Client: The site on this target, a fungal low molecular weight phosphotyrosine protein phosphatase, mixes greasy side chains with acidic ones and exposed loop backbone. How does a nanobody cover the first while giving the polar groups partners?

The target sequence is MSLKISVLFVCLGNICRSPMAEAVFRDEVQKAGVSDHFDIIDSCGTGAWHVGNLPDPRTVDVLTANGIYTEHLARKLKLTDFKKFDYVFAMDRSNLQNIKRVCPSDAKTQVALFGDYGSTGVSKIVEDPYYGGDDGFQLCYEQLVDFSRNFIQKVVR

The starting nanobody is QVQLQESGGGTVQPGGSLKLSCSAAPERRIYAYAMGWFRQAPGQEREFVAGISQLGRKTYYADSVKGRFTISRDNAMNAVYLQMNSVKAEDTAVYYCAATQSGIGLEKEENYQYWGQGTQVTVSS

Computed backbone of the complex, before any changes:
Amino acid sequence: MSLKISVLFVCLGNICRSPMAEAVFRDEVQKAGVSDHFDIIDSCGTGAWHVGNLPDPRTVDVLTANGIYTEHLARKLKLTDFKKFDYVFAMDRSNLQNIKRVCPSDAKTQVALFGDYGSTGVSKIVEDPYYGGDDGFQLCYEQLVDFSRNFIQKVVR
Amino acid sequence: QVQLQESGGGTVQPGGSLKLSCSAAPERRIYAYAMGWFRQAPGQEREFVAGISQLGRKTYYADSVKGRFTISRDNAMNAVYLQMNSVKAEDTAVYYCAATQSGIGLEKEENYQYWGQGTQVTVSS
């Protein structure tokens, strides 16, 4: 009996970065042929402003250009997430702080920056692209592919 | 900005069929949105007809059209359709296509940010 890994991606609003991370990660798991090693792959936000919304159209555009599709609806991080997920990954340091503030002291969940798995020369911080141009969303995508591949290689032998 | 344009309206006999289309300009592909059809008859408030999720996996219908109308989408053609079968006199209205970023409440007019200009459907005996 093998234990499957559950992974949760977290940003502020759950419309730009973390839905992209979820979709990219799921796609990379499928491409690597290791879907049977993973259970739940999901994303959420530290804020509730966009709960119930589809991802930002610019996130959808980048994903669609790469053949990746999602109907994820924004949701807020819940205390029960620390019981369901083995890894809770922050997009930036503000996300990381906010996750750590609510993480129970007895949780077994690994809370970290997703960029901790980044290759040399790839920025560890997935910057919030909300107020920038489309180039910011493409940069996020490229970072998330790199982080996803490296994480998968590390946890799936 | 999403600029929506309806087409396919016209006159149809009771019991007949008509297919409406809704498209968007190429600079904003509609696959990023859930989509809806609404209609407004003279002297009436605009009412929900049908809704479809972003990828087309879920559809929703007003009770008055359930079983007679079918909403569909073709994201490659950047289009949404409303197939109207077994039409009745009360289906006479201006039909509007609309787009929303909300994943819930597709029957609620206030959730839609972008609207077409409307196309007239007239059911006459």
């Amino acid at each position: 009996m093998s234990l499957k890994i559950s992974v949760l991606f977290v940003c502020l609003g759950n419309i730009c970065r973390s839905p992209m991370a979820e979709a990219v990660f799921r796609d990379e798991v499928q491409k690597a042929g290791v879907s049977d090693h993973f259970d739940i792959i999901d994303s959420c936000g530290t804020g509730a402003w966009h709960v119930g919304n589809l991802p930002d159209p610019r996130t959808v555009d980048v994903l669609t250009a790469n053949g990746i599709y999602t109907e994820h609806l924004a949701r807020k991080l819940k205390l029960t997430d620390f019981k369901k997920f083995d890894y809770v990954f922050a997009m930036d340091r503000s996300n990381l702080q906010n996750i750590k503030r609510v993480c129970p002291s007895d949780a077994k969940t690994q809370v970290a920056l997703f960029g901790d798995y980044g290759s040399t020369g790839v920025s560890k911080i997935v910057e919030d692209p909300y107020y920038g141009g489309d180039d910011g969303f493409q940069l996020c995508y490229e970072q998330l592919v790199d982080f996803s591949r490296n994480f998968i290689q590390k946890v799936v032998r | 900005q999403v600029q929506l344009q309806e087409s396919g309206g016209g006159t149809v006999q009771p019991g007949g069929s008509l297919k409406l289309s809704c498209s968007a300009a190429p600079e904003r592909r509609i696959y990023a949105y859930a989509m809806g059809w609404f209609r407004q008859a003279p002297g009436q408030e605009r009412e929900f007809v049908a809704g479809i999720s972003q990828l087309g996996r879920k559809t929703y219908y007003a009770d008055s059209v359930k079983g007679r109308f079918t909403i569909s989408r073709d994201n490659a053609m950047n289009a949404v359709y409303l197939q109207m079968n077994s039409v009745k006199a009360e289906d006479t209205a201006v039909y509007y296509c609309a787009a929303t970023q909300s994943g819930i409440g597709l029957e609620k007019e206030e959730n839609y940010q972008y609207w077409g200009q409307g196309t007239q459907v007239t059911v006459s005996s």

Consultant: That depends on which side chain sits where. Every structure and binding effect here is computed, not measured. Numbering runs sequentially along each chain, with no antibody scheme. Each mutant is built from and compared with the template, the best design so far.

Client: Binder Ala32 in CDR1 rests on the target's Pro57 and Val60, while Thr100 in CDR3 grazes its Leu54. Would you keep a mutant with A32V and T100N, or drop it?

Consultant: Drop it; predicted binding suffers badly. No reliable docking emerges. Branched valine may crowd the target's helix, but either swap could be responsible.

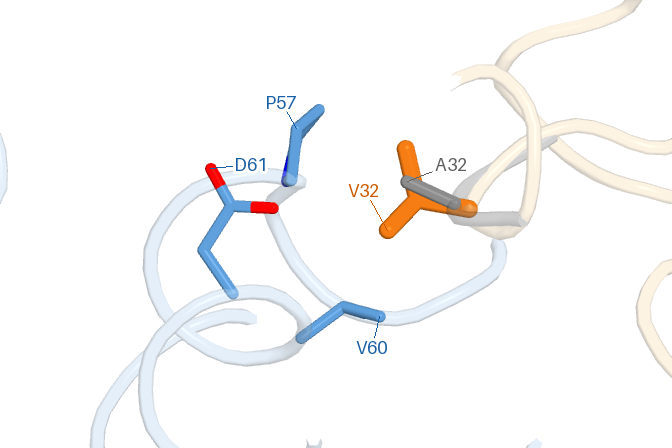
A32V laid onto the template's pose near target Pro57, Val60 and Asp61, with the old side chain gray, the new one orange and target residues blue. Dashes in these pictures mark polar contacts in a single prediction; the text counts only contacts that most of the models share.

Client: Binder Arg29 brushes target Asp61. Gln54, in CDR2, lies against target Leu54 and hydrogen-bonds through its backbone to Glu71. Would R29S with Q54H hurt the grip?

Consultant: Yes, it is expected to weaken binding. Ser29 has no steady partner. His54 touches the target's Leu54 and Glu71 and bonds to its Thr70 backbone, and binder Arg57 gains a salt bridge to Glu71. But binder Tyr31 loses target Val60 and Asp61, and Ser53 loses its bond to Glu71, which may outweigh the gains.

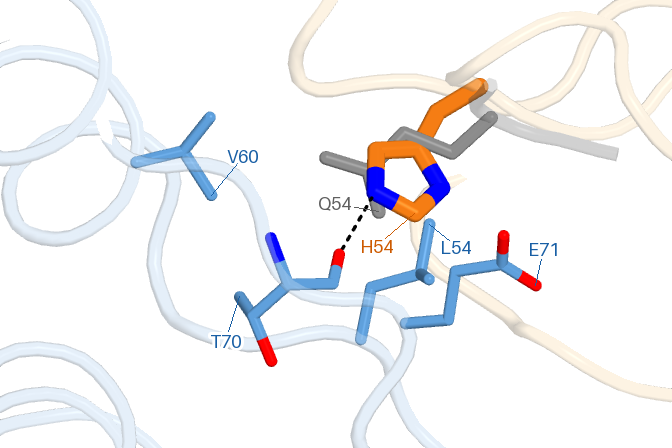
Q54H with target Leu54, Val60, Thr70 and Glu71.

Client: Binder Lys58 in CDR2 has no lasting target contact. Suppose K58R goes in. What happens?

Consultant: Probably little change in predicted binding. Arginine keeps the charge and finds no partner either, so the template stays.

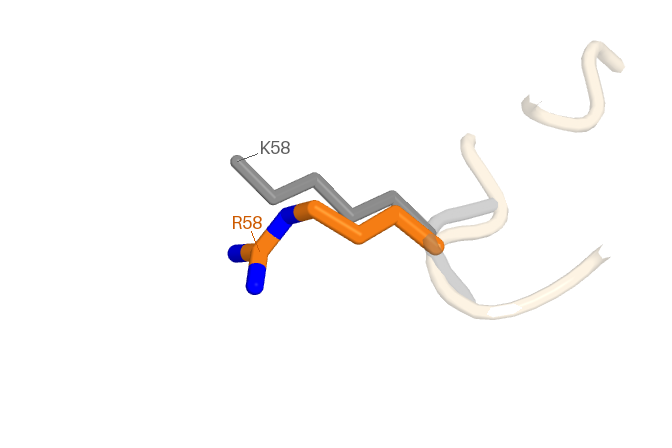
K58R, with no target residue close enough to draw.

Client: Binder Tyr31 covers target Val60 and Thr64 and hydrogen-bonds to Asp61. Gly103, in CDR3, pairs backbone to backbone with target Gly52. Do Y31I and G103D together compromise recognition?

Consultant: Yes, severely, in the prediction. The complex has no dependable arrangement. Isoleucine cannot make tyrosine's hydrogen bond, and aspartate adds bulk and charge where backbones meet, but this mutant cannot separate those effects.

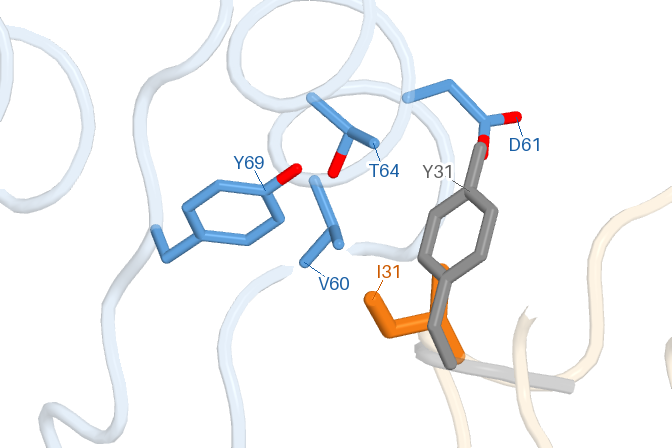
Y31I with target Val60, Asp61, Thr64 and Tyr69.

Client: Is Y31E, replacing that same tyrosine, likely to strengthen binding alongside G56R, at a CDR2 glycine that skims target Glu71?

Consultant: No, it is predicted to weaken it greatly, with no trustworthy placement. Glutamate might repel target Asp61, or the loop might need its flexible glycine.

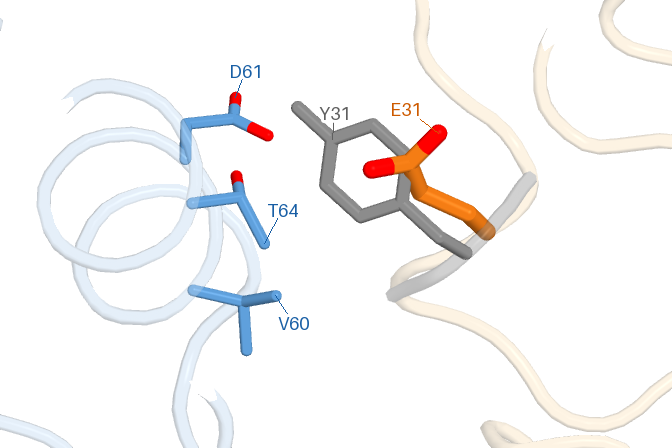
Y31E with target Val60, Asp61 and Thr64.

Client: Binder Arg28 has no stable contact, and Gly103 has its backbone bond to target Gly52. Keep or drop R28K with G103F?

Consultant: Drop it; modelled binding falls sharply and the docking is uncertain. Lysine is a mild change, so I suspect the ring cannot fit where glycine sits, though neither swap is isolated.

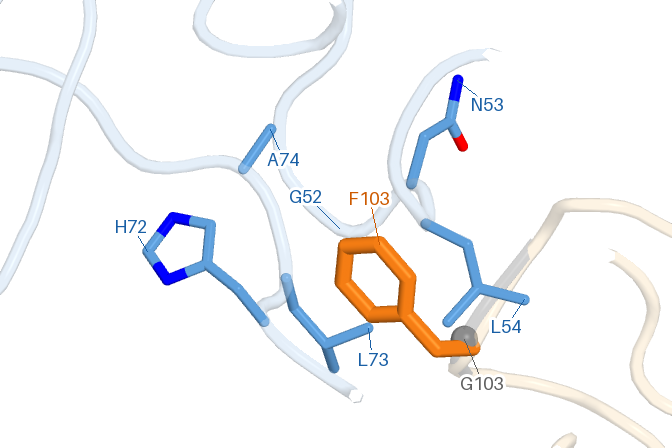
G103F laid onto the template's pose near target Gly52, Asn53, Leu54, His72, Leu73 and Ala74.

Client: Binder Gln101 pairs its backbone with target Leu54 and leans on Pro57. Would Q101W hurt the grip, combined with Q54H at the glutamine touching target Leu54 and Glu71?

Consultant: Yes, predicted binding weakens. Trp101 keeps the backbone bond but loses the proline contact. His54 again reaches the target's Thr70 backbone, while binder Ser53 and Leu55 lose their bonds to Glu71. Histidine features in both weaker mutants at this position, so it may suit the loop poorly.

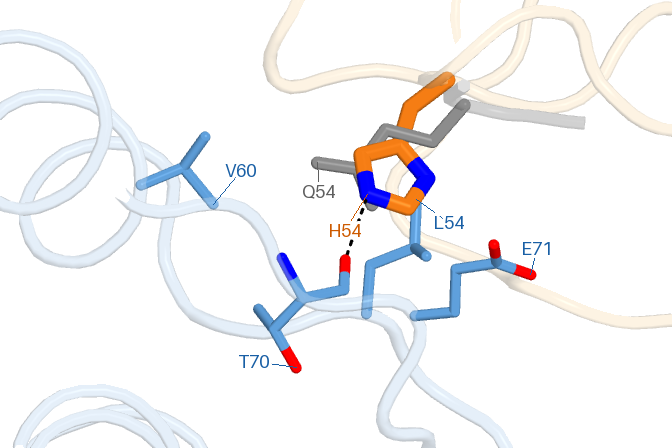
Q54H with target Leu54, Val60, Thr70 and Glu71.

Client: Suppose Y31I and K58R go in together, replacing the tyrosine on target Val60, Asp61 and Thr64 and the unpartnered lysine. What happens?

Consultant: Binding is predicted to improve, and this becomes the template. Ile31 settles against target Tyr69, Arg58 forms a salt bridge with Glu71, and binder Arg57 also leans on that glutamate. K58R alone is neutral, so the gain seems to need isoleucine, perhaps through its nonpolar fit against the ring, though the swaps may cooperate. It also casts suspicion on G103D in the earlier pairing.

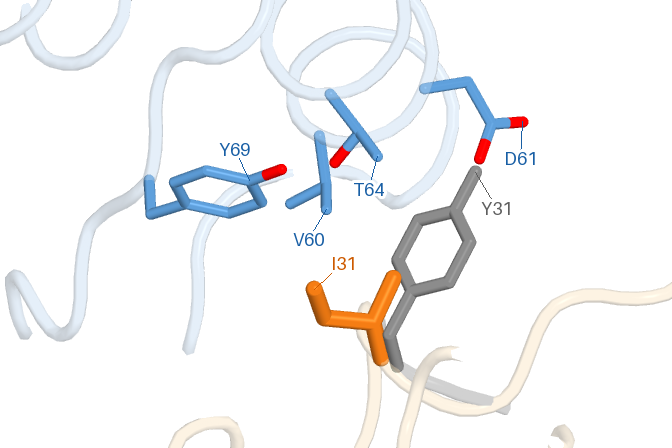
Y31I with target Val60, Asp61, Thr64 and Tyr69.

Client: In this template, binder Gln54 still lies against target Leu54. Does Q54N compromise recognition?

Consultant: No, computed recognition improves, and Asn54 joins the template. It keeps the leucine contact and bonds to the target's Thr70 backbone. Binder Arg57 gains a salt bridge to Glu71, although Ser53 and Leu55 lose their hydrogen bonds there. Histidine reaches Thr70 too, so that bond alone is no explanation; the small amide may simply fit more comfortably.

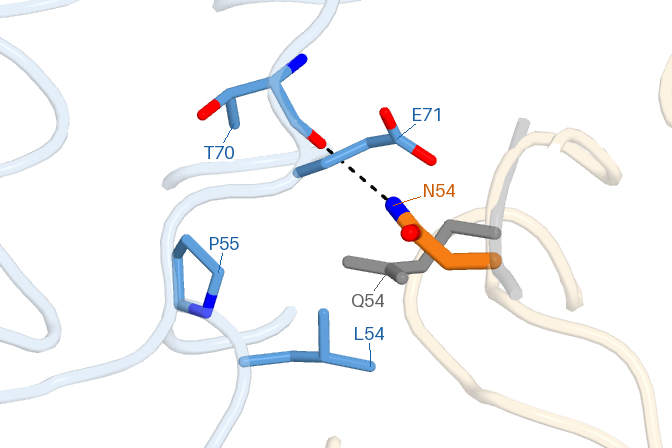
Q54N with target Leu54, Pro55, Thr70 and Glu71.

Client: Binder Ile31 sits against target Tyr69. Is I31L likely to strengthen binding?

Consultant: No, the prediction is weaker binding. Leucine keeps Tyr69 and adds target Thr64, so the contacts don't explain the loss. Isoleucine's branch near the backbone may shape CDR1 better.

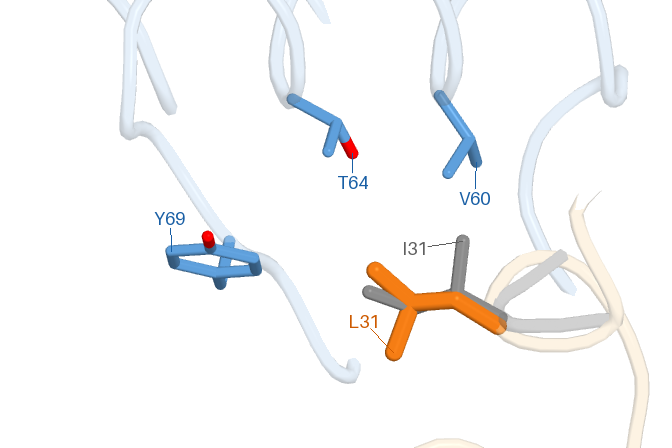
I31L with target Val60, Thr64 and Tyr69.

Client: Binder Glu109 and Gln113 in CDR3 have no steady hold on the target. Would you keep E109R with Q113A?

Consultant: Keep it; predicted binding improves, making this the template. Neither new residue engages the target, so contacts offer no reason. A more positive binder might suit this acidic site, or the loop might settle differently, but neither swap can take the credit alone.

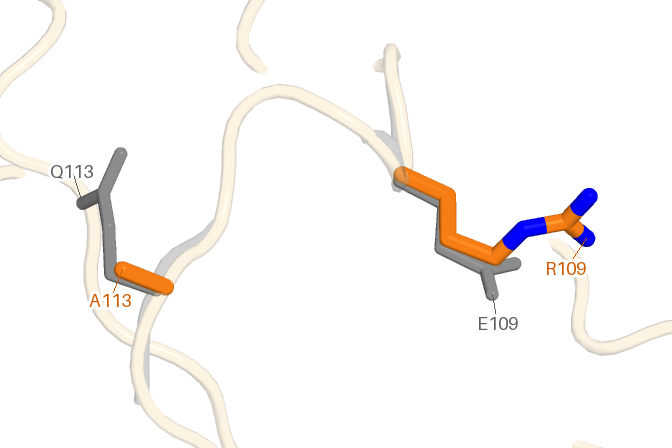
E109R and Q113A, with no target residue close enough to draw.

Client: Binder Arg57 lies along target Glu71 in a salt bridge, and Ile31 meets Tyr69. Would I31L with R57E hurt the grip?

Consultant: Yes, it is expected to weaken binding greatly. Leu31 touches target Val60, Thr64 and Tyr69, while Glu57 puts a negative charge beside Glu71. Leucine alone costs less on the previous template, so turning attraction into repulsion probably deepens the loss.

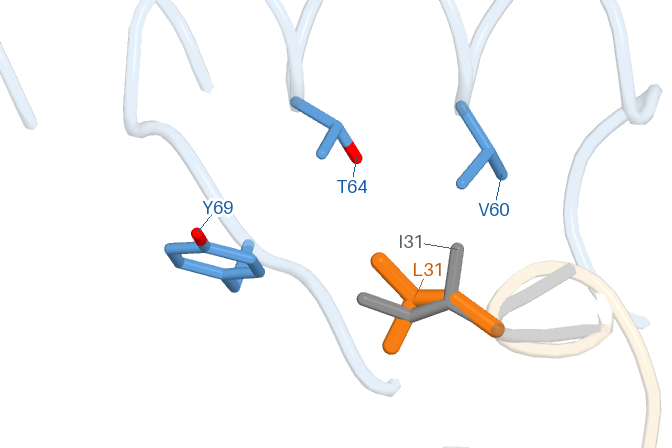
I31L with target Val60, Thr64 and Tyr69.

Client: Suppose R57E, at that bridging arginine, comes with A32Q, at the alanine on target Pro57 and Val60. What happens?

Consultant: Modelled binding weakens drastically. Gln32 keeps both contacts and bonds to target Asp61, and binder Ser53, Asn54, Leu55 and the Glu57 backbone all gain contacts with Glu71. Yet the like charges remain close, and binder Tyr33 loses target Pro57. Extra hydrogen bonds apparently cannot offset repulsion and possible crowding.

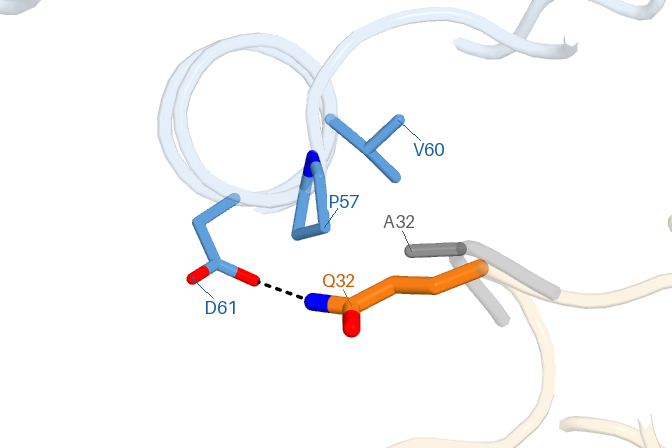
A32Q with target Pro57, Val60 and Asp61.

Client: Binder Leu55 in CDR2 nestles against target Tyr69 and Glu71. Does L55S compromise recognition?

Consultant: Yes, predicted recognition is heavily compromised. Serine touches and hydrogen-bonds to Glu71 but no longer reaches Tyr69. With only one swap here, lost nonpolar cover over that ring is the likely cause.

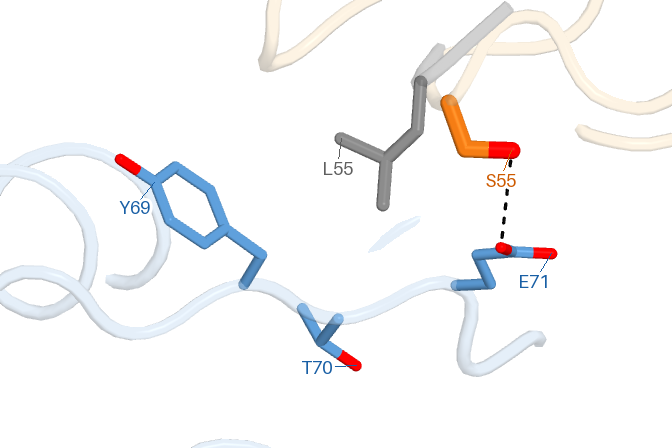
L55S with target Tyr69, Thr70 and Glu71.

Client: Binder Arg28 now forms a salt bridge with target Asp61, and Ala32 remains on Pro57 and Val60. Is R28Y with A32D likely to strengthen binding?

Consultant: No, it is predicted to be far weaker, without a credible docking. Tyrosine gives up the charge pairing, and aspartate would bring an acid onto a greasy patch near target Asp61. Either could be costly.

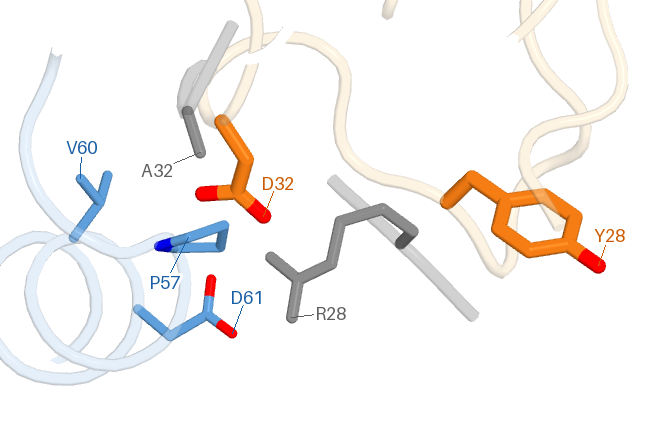
A32D and R28Y with target Pro57, Val60 and Asp61.

Client: Keep or drop I31M with A32L, where the binder meets target Tyr69, Pro57 and Val60?

Consultant: Drop it; computed binding suffers greatly, and no convincing complex forms. Both residues stay nonpolar, so shape is the likelier problem. Every mutant that enlarges Ala32 fares badly, suggesting tight space, although each carries a second swap.

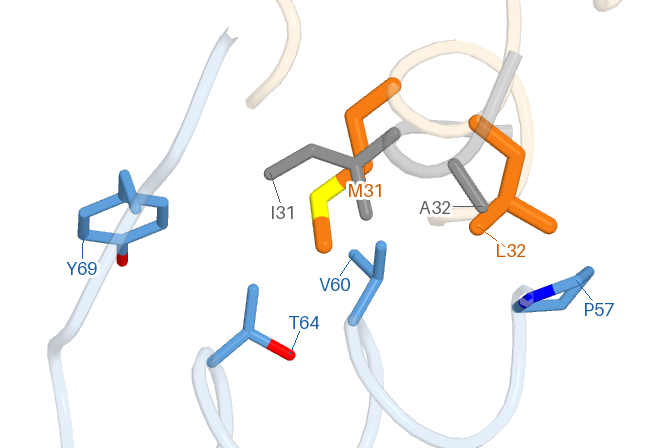
A32L and I31M with target Pro57, Val60, Thr64 and Tyr69.

Client: Would G103N, at the binder glycine paired with target Gly52, hurt the grip?

Consultant: Yes, predicted binding drops steeply. Asparagine touches target Leu54 and Leu73, but the backbone bond to Gly52 is gone. This single swap agrees with the aspartate and phenylalanine mutants: a side chain here probably prevents the backbones from meeting.

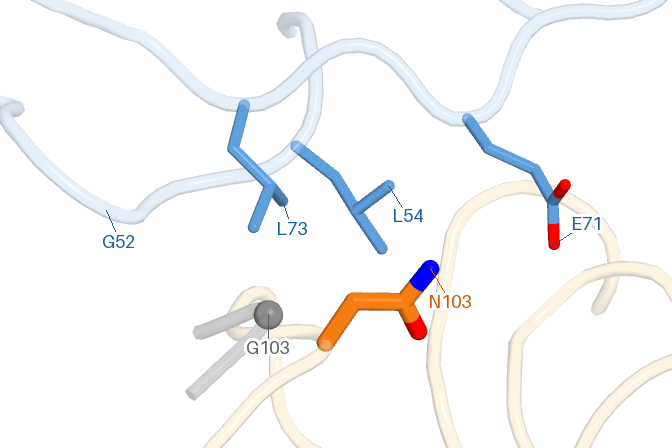
G103N with target Gly52, Leu54, Glu71 and Leu73.

Client: Which design comes out best overall?

Consultant: The template carrying Y31I, Q54N, K58R, E109R and Q113A. It is predicted to bind far better than the start, with a confidently modelled interface.

Its sequence is QVQLQESGGGTVQPGGSLKLSCSAAPERRIIAYAMGWFRQAPGQEREFVAGISNLGRRTYYADSVKGRFTISRDNAMNAVYLQMNSVKAEDTAVYYCAATQSGIGLEKRENYAYWGQGTQVTVSS

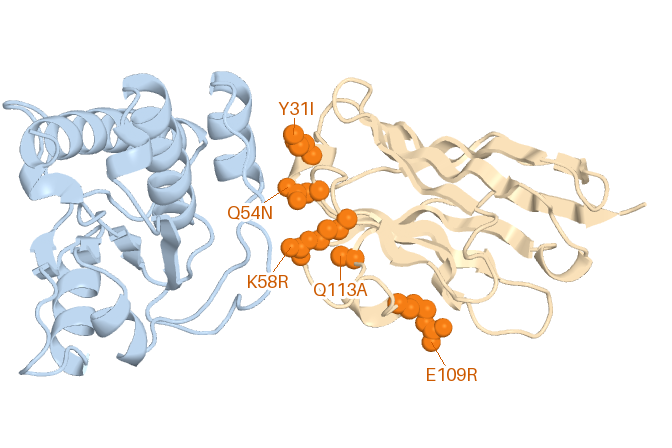
The final complex, with the target pale blue, the binder pale orange and side chains that differ from the start as orange spheres.

Client: What does this target want from a binder?

Consultant: The predictions favor well-fitted nonpolar contacts, flanked by positive charges. Binder Ile31 and Leu55 cover target Tyr69, while small Ala32 sits on Pro57 and Val60, with Tyr33 also on that proline. Binder Arg28 and Arg57 pair with target Asp61 and Glu71, and the short amide of Asn54 reaches the Thr70 backbone. In CDR3, Gln101 and Gly103 bond backbone to backbone with target Leu54 and Gly52, and Ile104 rests on that glycine.

On the binder, they argue against acids facing the target's acids, bulk at 32, any side chain at 103, leucine at 31, a small polar residue at 55 and possibly histidine at 54. An added contact helps little, it seems, if it costs fit or charge pairing.